# Changing a minibinder against an HPt domain

A lone histidine sits on a helix of this binding site, which also holds a mix of charged, polar and hydrophobic side chains. The target is an HPt domain-containing protein from unclassified Betaproteobacteria, and the binder was a 77-residue minibinder. None of these binders was made or assayed, so every structure and outcome is a prediction.

Target sequence: MNPVQLDRELIDEIKQVERVTGQSNLFSGFVSQLEGSLAEFRPTFSDCVARGDTNGAARAAHTLLGACRQLGARELSDLFAAIEGSAKAGDYAEAQRKFDAGAQLIAQSLEALKRA

Starting binder: NEAEEELKRLARYLADNGSFVPTKQFLADLLAAFLGPKDEEQQKKADEKIDKAMDKFPDDELTEEEFEEIIHAVFHQ

Computed backbone of the complex, before any changes:
């Protein structure tokens, strides 16, 4: 049973910063921030859609894309890139379907990041 | 400095993985970790260095060149 794929080289670079600085909670802190952002995505995106704020909806997805990429969660970054693409095209229902369909990937990725 | 070199290596790694989209907050958190827990005066000076280096770049997202420039500015002021 294989876990989701993480960019271990990137994670190792972040952990090297922990070793050099003596800050043992840097990576885990970033993971906690990502978990919070993921939990808030659906209501944030839905609010933008309800207001007709196309730029806000796309920006919400873009923010998650960057946050995932920065932590080596490459599969999640691909998910939010696809969500952003749908939002920019005005296909909000498809963007929301992609997010909802990614629920297992999100949970598995967070579990893998917490154990990394 | 090992921390500076590790941060620059991280920036290059992110750039090599496609469009480089680090946030200012991500970089600020990394720099604060390097500068570490300090007394109130040292922490204030650290925060000021980071803020000053960030002021030159109005967008929340940074290019690789901007990322490395900020790192260099913080370590060489």
């Amino acid at each position: 049973m294989n876990p989701v794929q993480l960019d271990r080289e990137l994670i190792d670079e972040i952990k090297q910063v922990e070793r050099v600085t003596g800050q043992s909670n840097l990576f885990s802190g970033f993971v906690s921030q990502l978990e919070g952002s993921l939990a808030e995505f659906r209501p944030t995106f839905s609010d933008c859609v309800a207001r007709g704020d196309t730029n806000g909806a796309a920006r919400a997805a873009h923010t998650l894309l960057g946050a995932c990429r920065q932590l080596g969660a490459r599969e999640l970054s691909d998910l939010f890139a696809a969500i952003e693409g749908s939002a920019k095209a005005g296909d909000y229902a498809e963007a929301q379907r992609k997010f909802d369909a990614g629920a297992q990937l999100i949970a598995q990725s967070l579990e893998a990041l917490k154990r990394a | 400095n090992e921390a500076e070199e590790e941060l620059k290596r991280l920036a290059r790694y992110l750039a090599d993985n496609g469009s480089f989209v680090p946030t200012k907050q991500f970089l600020a958190d990394l720099l604060a970790a390097f500068l570490g827990p300090k007394d109130e005066e040292q922490q204030k000076k650290a925060d000021e260095k980071i803020d000053k280096a960030m002021d030159k770049f109005p967008d929340d997202e940074l290019t690789e060149e901007e990322f490395e420039e900020i790192i260099h500015a913080v370590f060489h002021q």

Each design was built on and compared with the parent sequence, meaning the best binder so far. Changes always refer to binder residues.

## Design 1: F26Q

F26Q replaced a phenylalanine in the binder's second helix. Its contacts were unknown, because the starting binder could not be placed reliably on the target. Had F26Q been adopted, the target was predicted to be held more weakly. The variant could not be placed either, so no contacts explained the loss. The binder kept F26.

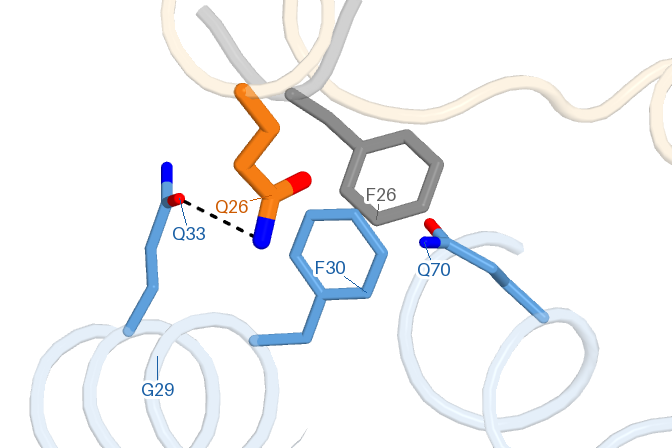
F26Q near target F30, Q33 and Q70, with the old binder laid onto the new pose, the old side chain gray, the new one orange and target residues blue. In every panel, a dashed line is a polar contact in that particular model; only those that persist from model to model count as bonds in the text.

## Design 2: D29A

D29A removed a negative charge from the same helix, again at a position with no known partners. The computed call was no difference. The pose remained uncertain, leaving little to interpret, and the parent sequence stood.

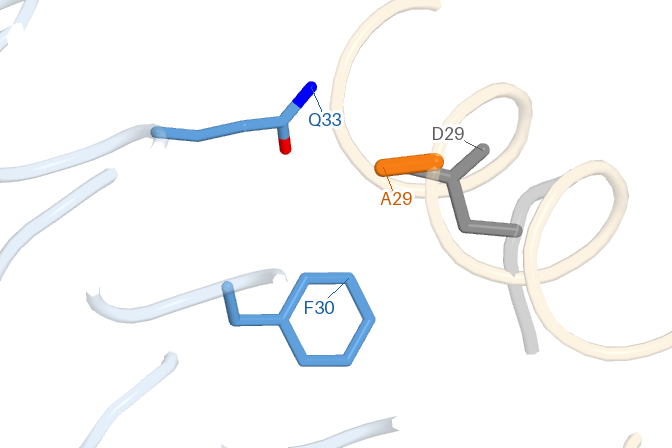
D29A beside target F30 and Q33.

## Design 3: S19P

S19P changed a serine, also without established contacts, in the loop between the binder's first two helices. The prediction flagged it as probably tighter than the parent sequence. The binder now had a credible pose, with the backbone of its P19 hydrogen-bonded to target R69. Proline restricts backbone motion, so it may have held the loop in a shape suited to the target. S19P was carried forward.

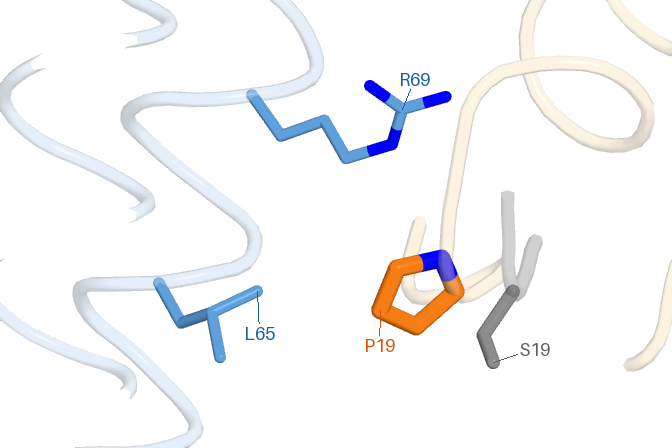
S19P beside target L65 and R69.

## Design 4: D29W

D29W put tryptophan in place of an aspartate that now rested against target F30. With this change, the target was expected to be held more weakly. The binder no longer had a dependable pose. A large ring beside a phenylalanine can look attractive, but there may have been too little room for it. The change was dropped.

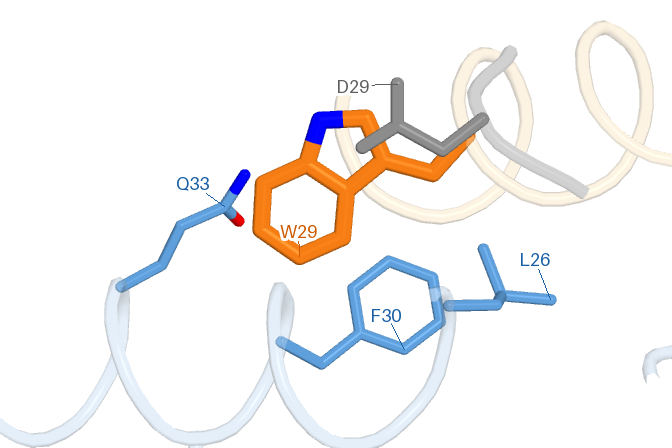
D29W laid onto the earlier design's pose, near target L26, F30 and Q33.

## Design 5: L30I

L30I altered a second-helix leucine that lay against target V17 and F30. The predicted call was no difference. Isoleucine kept both partners, although binder L10 lost its packing with target L10. The two isomers apparently covered this hydrophobic patch about equally well, and the leucine stayed.

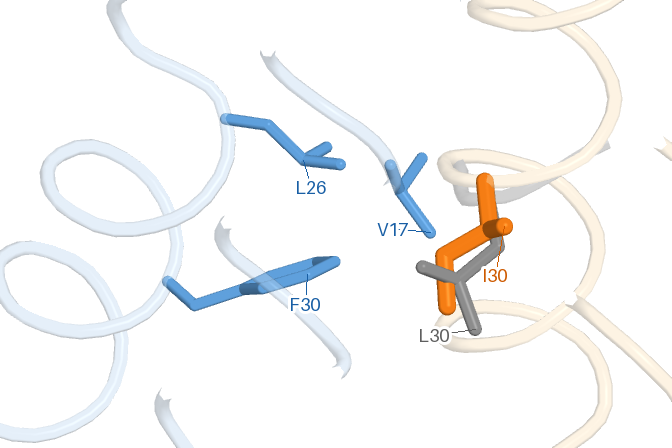
L30I with target V17, L26 and F30.

## Design 6: V21M

V21M lengthened a loop residue that touched target H62, L65 and G66. It was flagged as probably far tighter than the parent sequence in the model. Methionine met the same residues, while binder E61 gained packing against target H62 and binder L10 slipped off target L10.

The partners alone did not explain so large a gain. Glycine has no side chain, and a flexible methionine may have filled the space over target G66 better than a short, branched valine. V21M was kept.

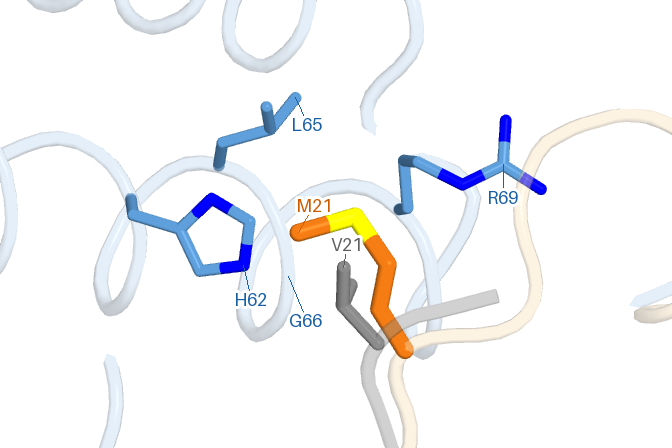
V21M with target H62, L65, G66 and R69.

## Design 7: E6I

E6I replaced a first-helix glutamate that leaned on target Q16 and sat close to the like charge of target E13. On adopting E6I, the binder was predicted to hold the target more tightly. Isoleucine kept the contact with target Q16 and reached target V20, though binder E61 stopped packing against target H62. Relief of charge repulsion and added hydrophobic contact could both have helped. E6I joined the parent sequence.

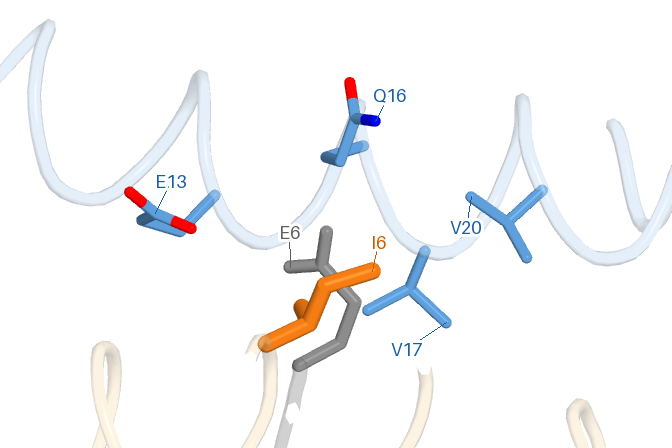
E6I among target E13, Q16, V17 and V20.

## Design 8: P19Y

P19Y exchanged the loop proline, which lay against target R69, for tyrosine. The computed call was far worse. Tyrosine touched target L10 and R69 and hydrogen-bonded to target D7, and binder T23 gained a backbone hydrogen bond to target Q70.

However, binder N17 lost its backbone bond to target R69, binder M21 left target H62, and binder E2 left target V20. Giving up proline probably rearranged the loop at a cost the new contacts could not repay. The proline was retained.

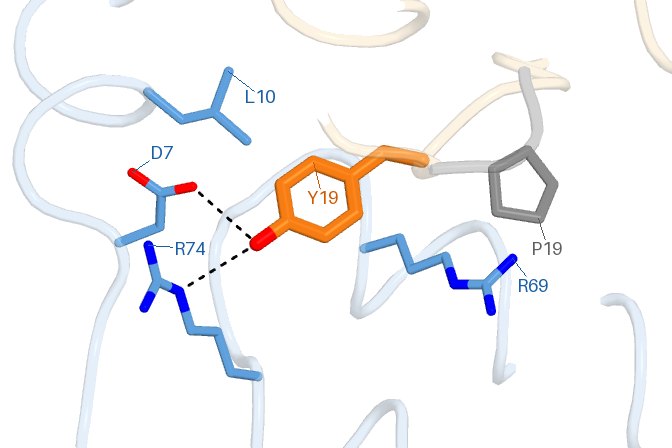
P19Y near target D7, L10, R69 and R74, with the old binder laid onto the new pose.

## Design 9: E61K

E61K reversed the charge of a residue in a later loop that hydrogen-bonded to target H62. The prediction flagged it as probably looser than the parent sequence. Lysine touched the histidine without that bond. Binder T23 gained a backbone bond to target Q70, and binder A33 met target L26. Glutamate can accept a hydrogen bond from histidine whereas a charged lysine cannot, which may explain the loss. The change was set aside.

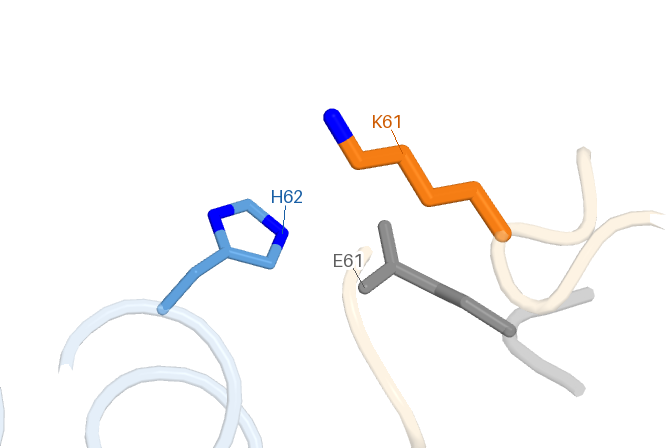
E61K beside target H62.

## Design 10: T23V

T23V swapped a hydroxyl for a methyl group on a loop threonine that only grazed target Q70. Had it been adopted, the modelled hold on the target would have been far weaker. The valine's backbone hydrogen-bonded to target Q70, while binder M21 lost contact with target L65. These shifts hardly accounted for the size of the drop; perhaps the hydroxyl had helped shape the loop. The threonine stayed.

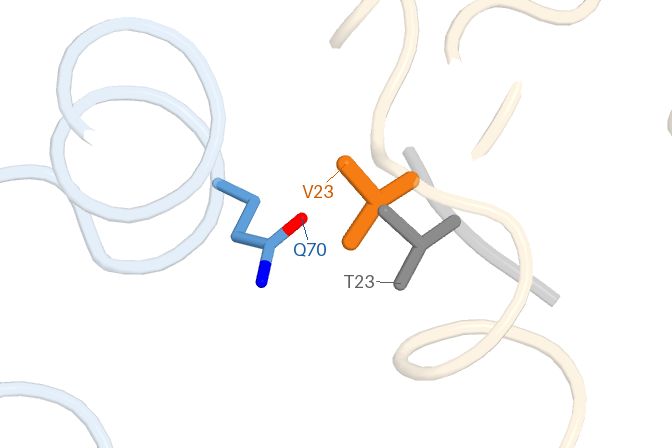
T23V beside target Q70.

## Design 11: I6A+Y13R+N17S

I6A+Y13R+N17S altered the first helix and the following loop. Binder I6 had rested on target Q16 and V20. Binder Y13 had lain across target D7, E9 and L10, hydrogen-bonding to the aspartate, and binder N17 had made a backbone bond to target R69. The predicted call was worse.

Alanine only brushed target E13, Q16 and V17, while serine preserved the backbone bond. Arginine still touched target E9 and L10 and formed salt bridges with target D7 and E9, but approached the positive target R74. Binder L10 gained contact with target E13 and I14, and binder L14 with target Q70. Lost bulk or new repulsion could have outweighed these gains, but no change was isolated. None was kept.

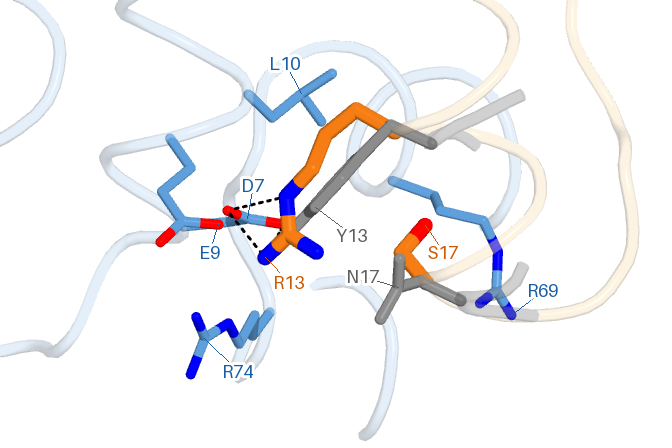
Y13R and N17S with target D7, E9, L10, R69 and R74.

## Design 12: L10I+D29K+F34L

L10I+D29K+F34L involved both interface helices. Binder L10 had skimmed target L10 and E13, binder D29 had touched target F30 and hydrogen-bonded to target Q33, and binder F34 had covered target V17, V20 and T21. With these changes, the target was expected to be held more tightly.

Isoleucine settled against target L10 and E13, lysine kept only target F30, and leucine only target V17. Binder Q25 took over hydrogen bonding to target Q33, binder T23 gained a backbone bond to target Q70, and binder E61 packed against target H62. Meanwhile, binder L30 left target V17, and binder A33 left target T21 and Q23. The binder may have seated itself better overall, though no single change could be credited. All three were carried forward.

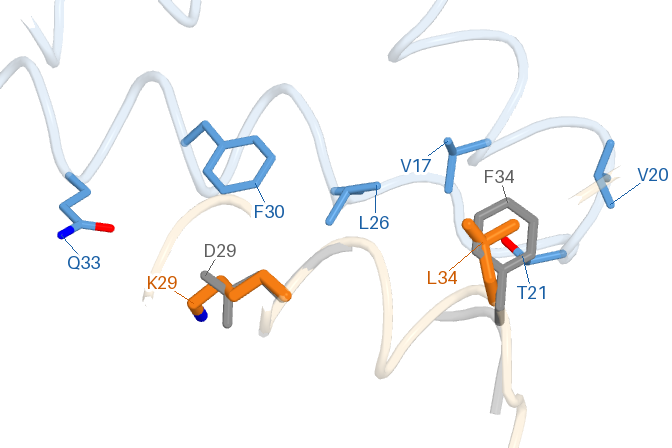
F34L and D29K with target V17, V20, T21, L26, F30 and Q33.

## Design 13: F26Y

F26Y added a hydroxyl to the second-helix ring nestled among target I14, F30 and Q70. The model flagged it as probably indistinguishable from the parent sequence. Tyrosine kept those contacts and hydrogen-bonded to the backbone of target Q70, while binder E2 bonded to target Q16. The new bonds may only have repaid the cost of taking polar groups out of water. Phenylalanine remained.

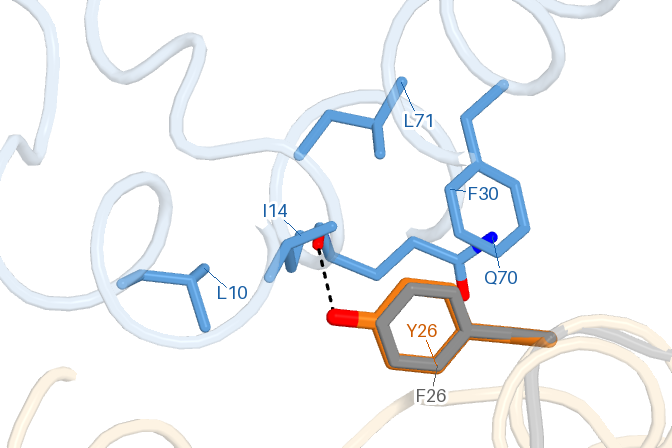
F26Y among target L10, I14, F30, Q70 and L71.

## Design 14: L34Y

L34Y enlarged a second-helix residue that touched target V17. Had it been adopted, a weaker hold on the target was predicted. Tyrosine spread over target V17, V20 and T21, binder L30 regained target V17, and binder A33 regained target T21 and Q23.

Elsewhere, packing was lost between binder I10 and target L10 and between binder P19 and target R69, as was the backbone bond from binder T23 to target Q70. Accommodating tyrosine may have pulled the loop out of position. The change was discarded.

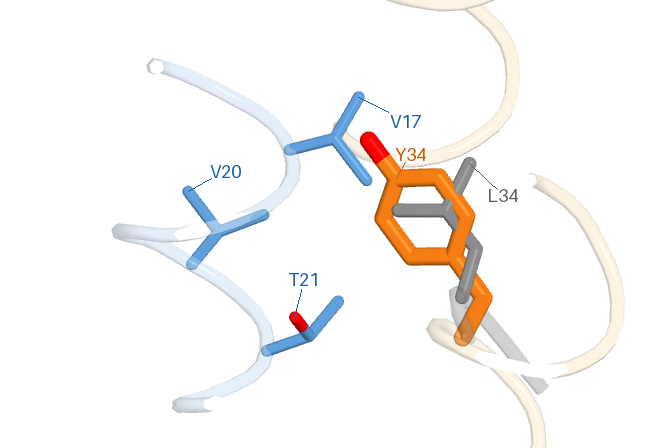
L34Y with target V17, V20 and T21.

## Design 15: L34F

L34F restored the original phenylalanine in place of that same leucine on target V17. The computed call was no difference. The ring and binder L30 and A33 gained the same contacts as in the tyrosine design, while binder I6 lost target V20 and binder I10 lost target L10.

This time the loop contacts survived, suggesting that tyrosine's hydroxyl, more than its ring, had been the problem. The tie also implied that F34L had contributed little to design 12. Leucine was retained.

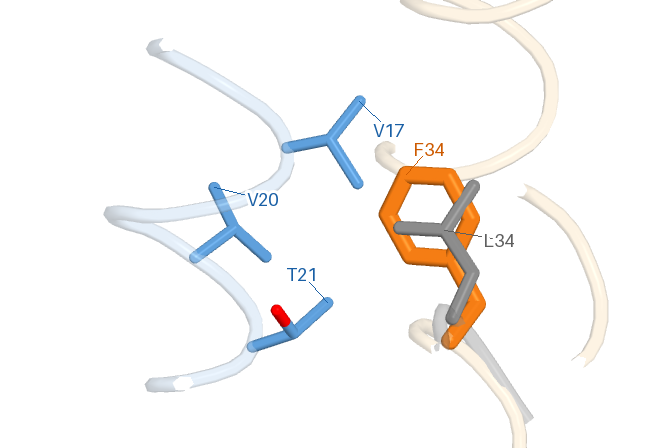
L34F with target V17, V20 and T21.

## Design 16: F26H

F26H put histidine where phenylalanine contacted target I14, F30 and Q70. The prediction flagged it as probably far looser than the parent sequence. No trustworthy pose remained. Since glutamine had also fared worse and tyrosine had tied, this position seemed to need a large, mostly hydrophobic ring. The change was rejected.

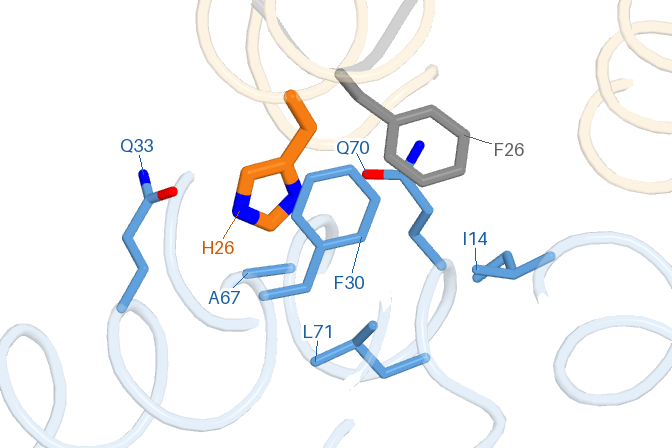
F26H near target I14, F30, Q33, Q70 and L71.

## Design 17: M21Y+K29R+L30Y

M21Y+K29R+L30Y enlarged side chains in the loop and second helix. Binder M21 had lain on target H62, L65 and G66, and binder K29 and L30 on target F30. The predicted call was far worse.

All kept their partners, with binder Y21 adding target R69 and binder Y30 adding target I14, V17 and L26. Binder I6 also reached target V17. Yet binder F26 lost target I14, binder I10 lost target L10, and binder T23 lost its backbone bond to target Q70. The added bulk may have displaced well-fitted neighbours, although the individual effects could not be separated. The parent sequence stood.

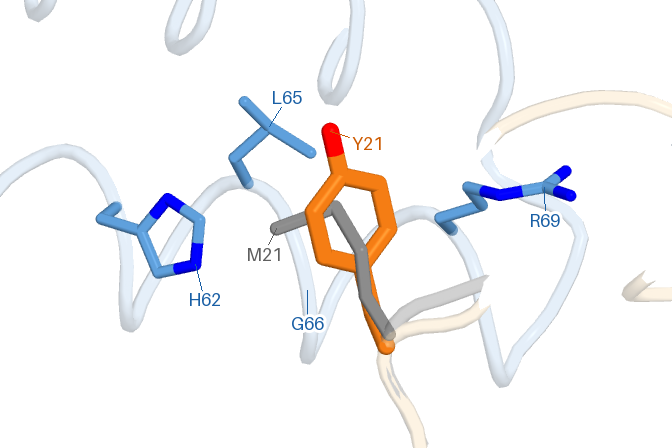
M21Y with target H62, L65, G66 and R69.

## The final design

Design 12 was the best overall and was predicted to bind far better than the start. It carried E6I+L10I+S19P+V21M+D29K+F34L.

Final binder: NEAEEILKRIARYLADNGPFMPTKQFLAKLLAALLGPKDEEQQKKADEKIDKAMDKFPDDELTEEEFEEIIHAVFHQ

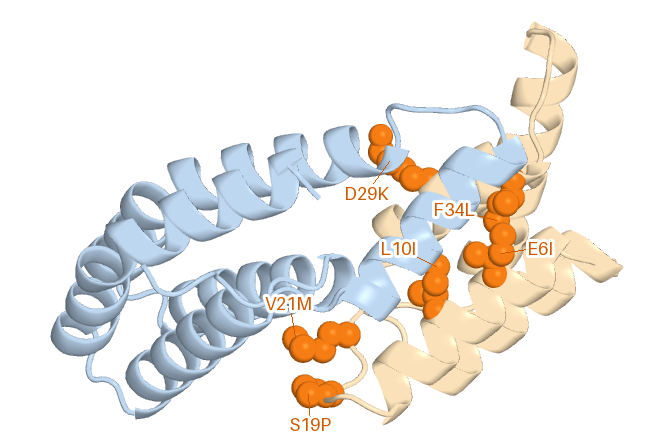
The whole final complex, with the target pale blue, the binder pale orange and side chains that differ from the start shown as orange spheres.

## What this target wanted

In the binder's loop, the predictions favored a rigid proline at position 19 against target R69 and a flexible methionine at 21 over target H62, L65 and G66. They also preferred threonine to valine at 23, and glutamate to lysine at 61, facing target H62.

On the first helix, they favored a hydrophobic residue over an acid at position 6, near target E13 and V20. The best binder also had I10 against target L10, R9 in a salt bridge with target E13, and Y13 bonded to target D7, though none was tested alone. On the second helix, position 26 needed phenylalanine or tyrosine against target I14 and F30. Position 30 accepted leucine or isoleucine, and 34 leucine or phenylalanine.

The predictions disfavored smaller polar residues at binder position 26, tryptophan at 29 and tyrosine at 19 or 34. Larger side chains often gained neighbours while contacts elsewhere came apart, so the fit of the whole interface was a better guide than the reach of any one residue.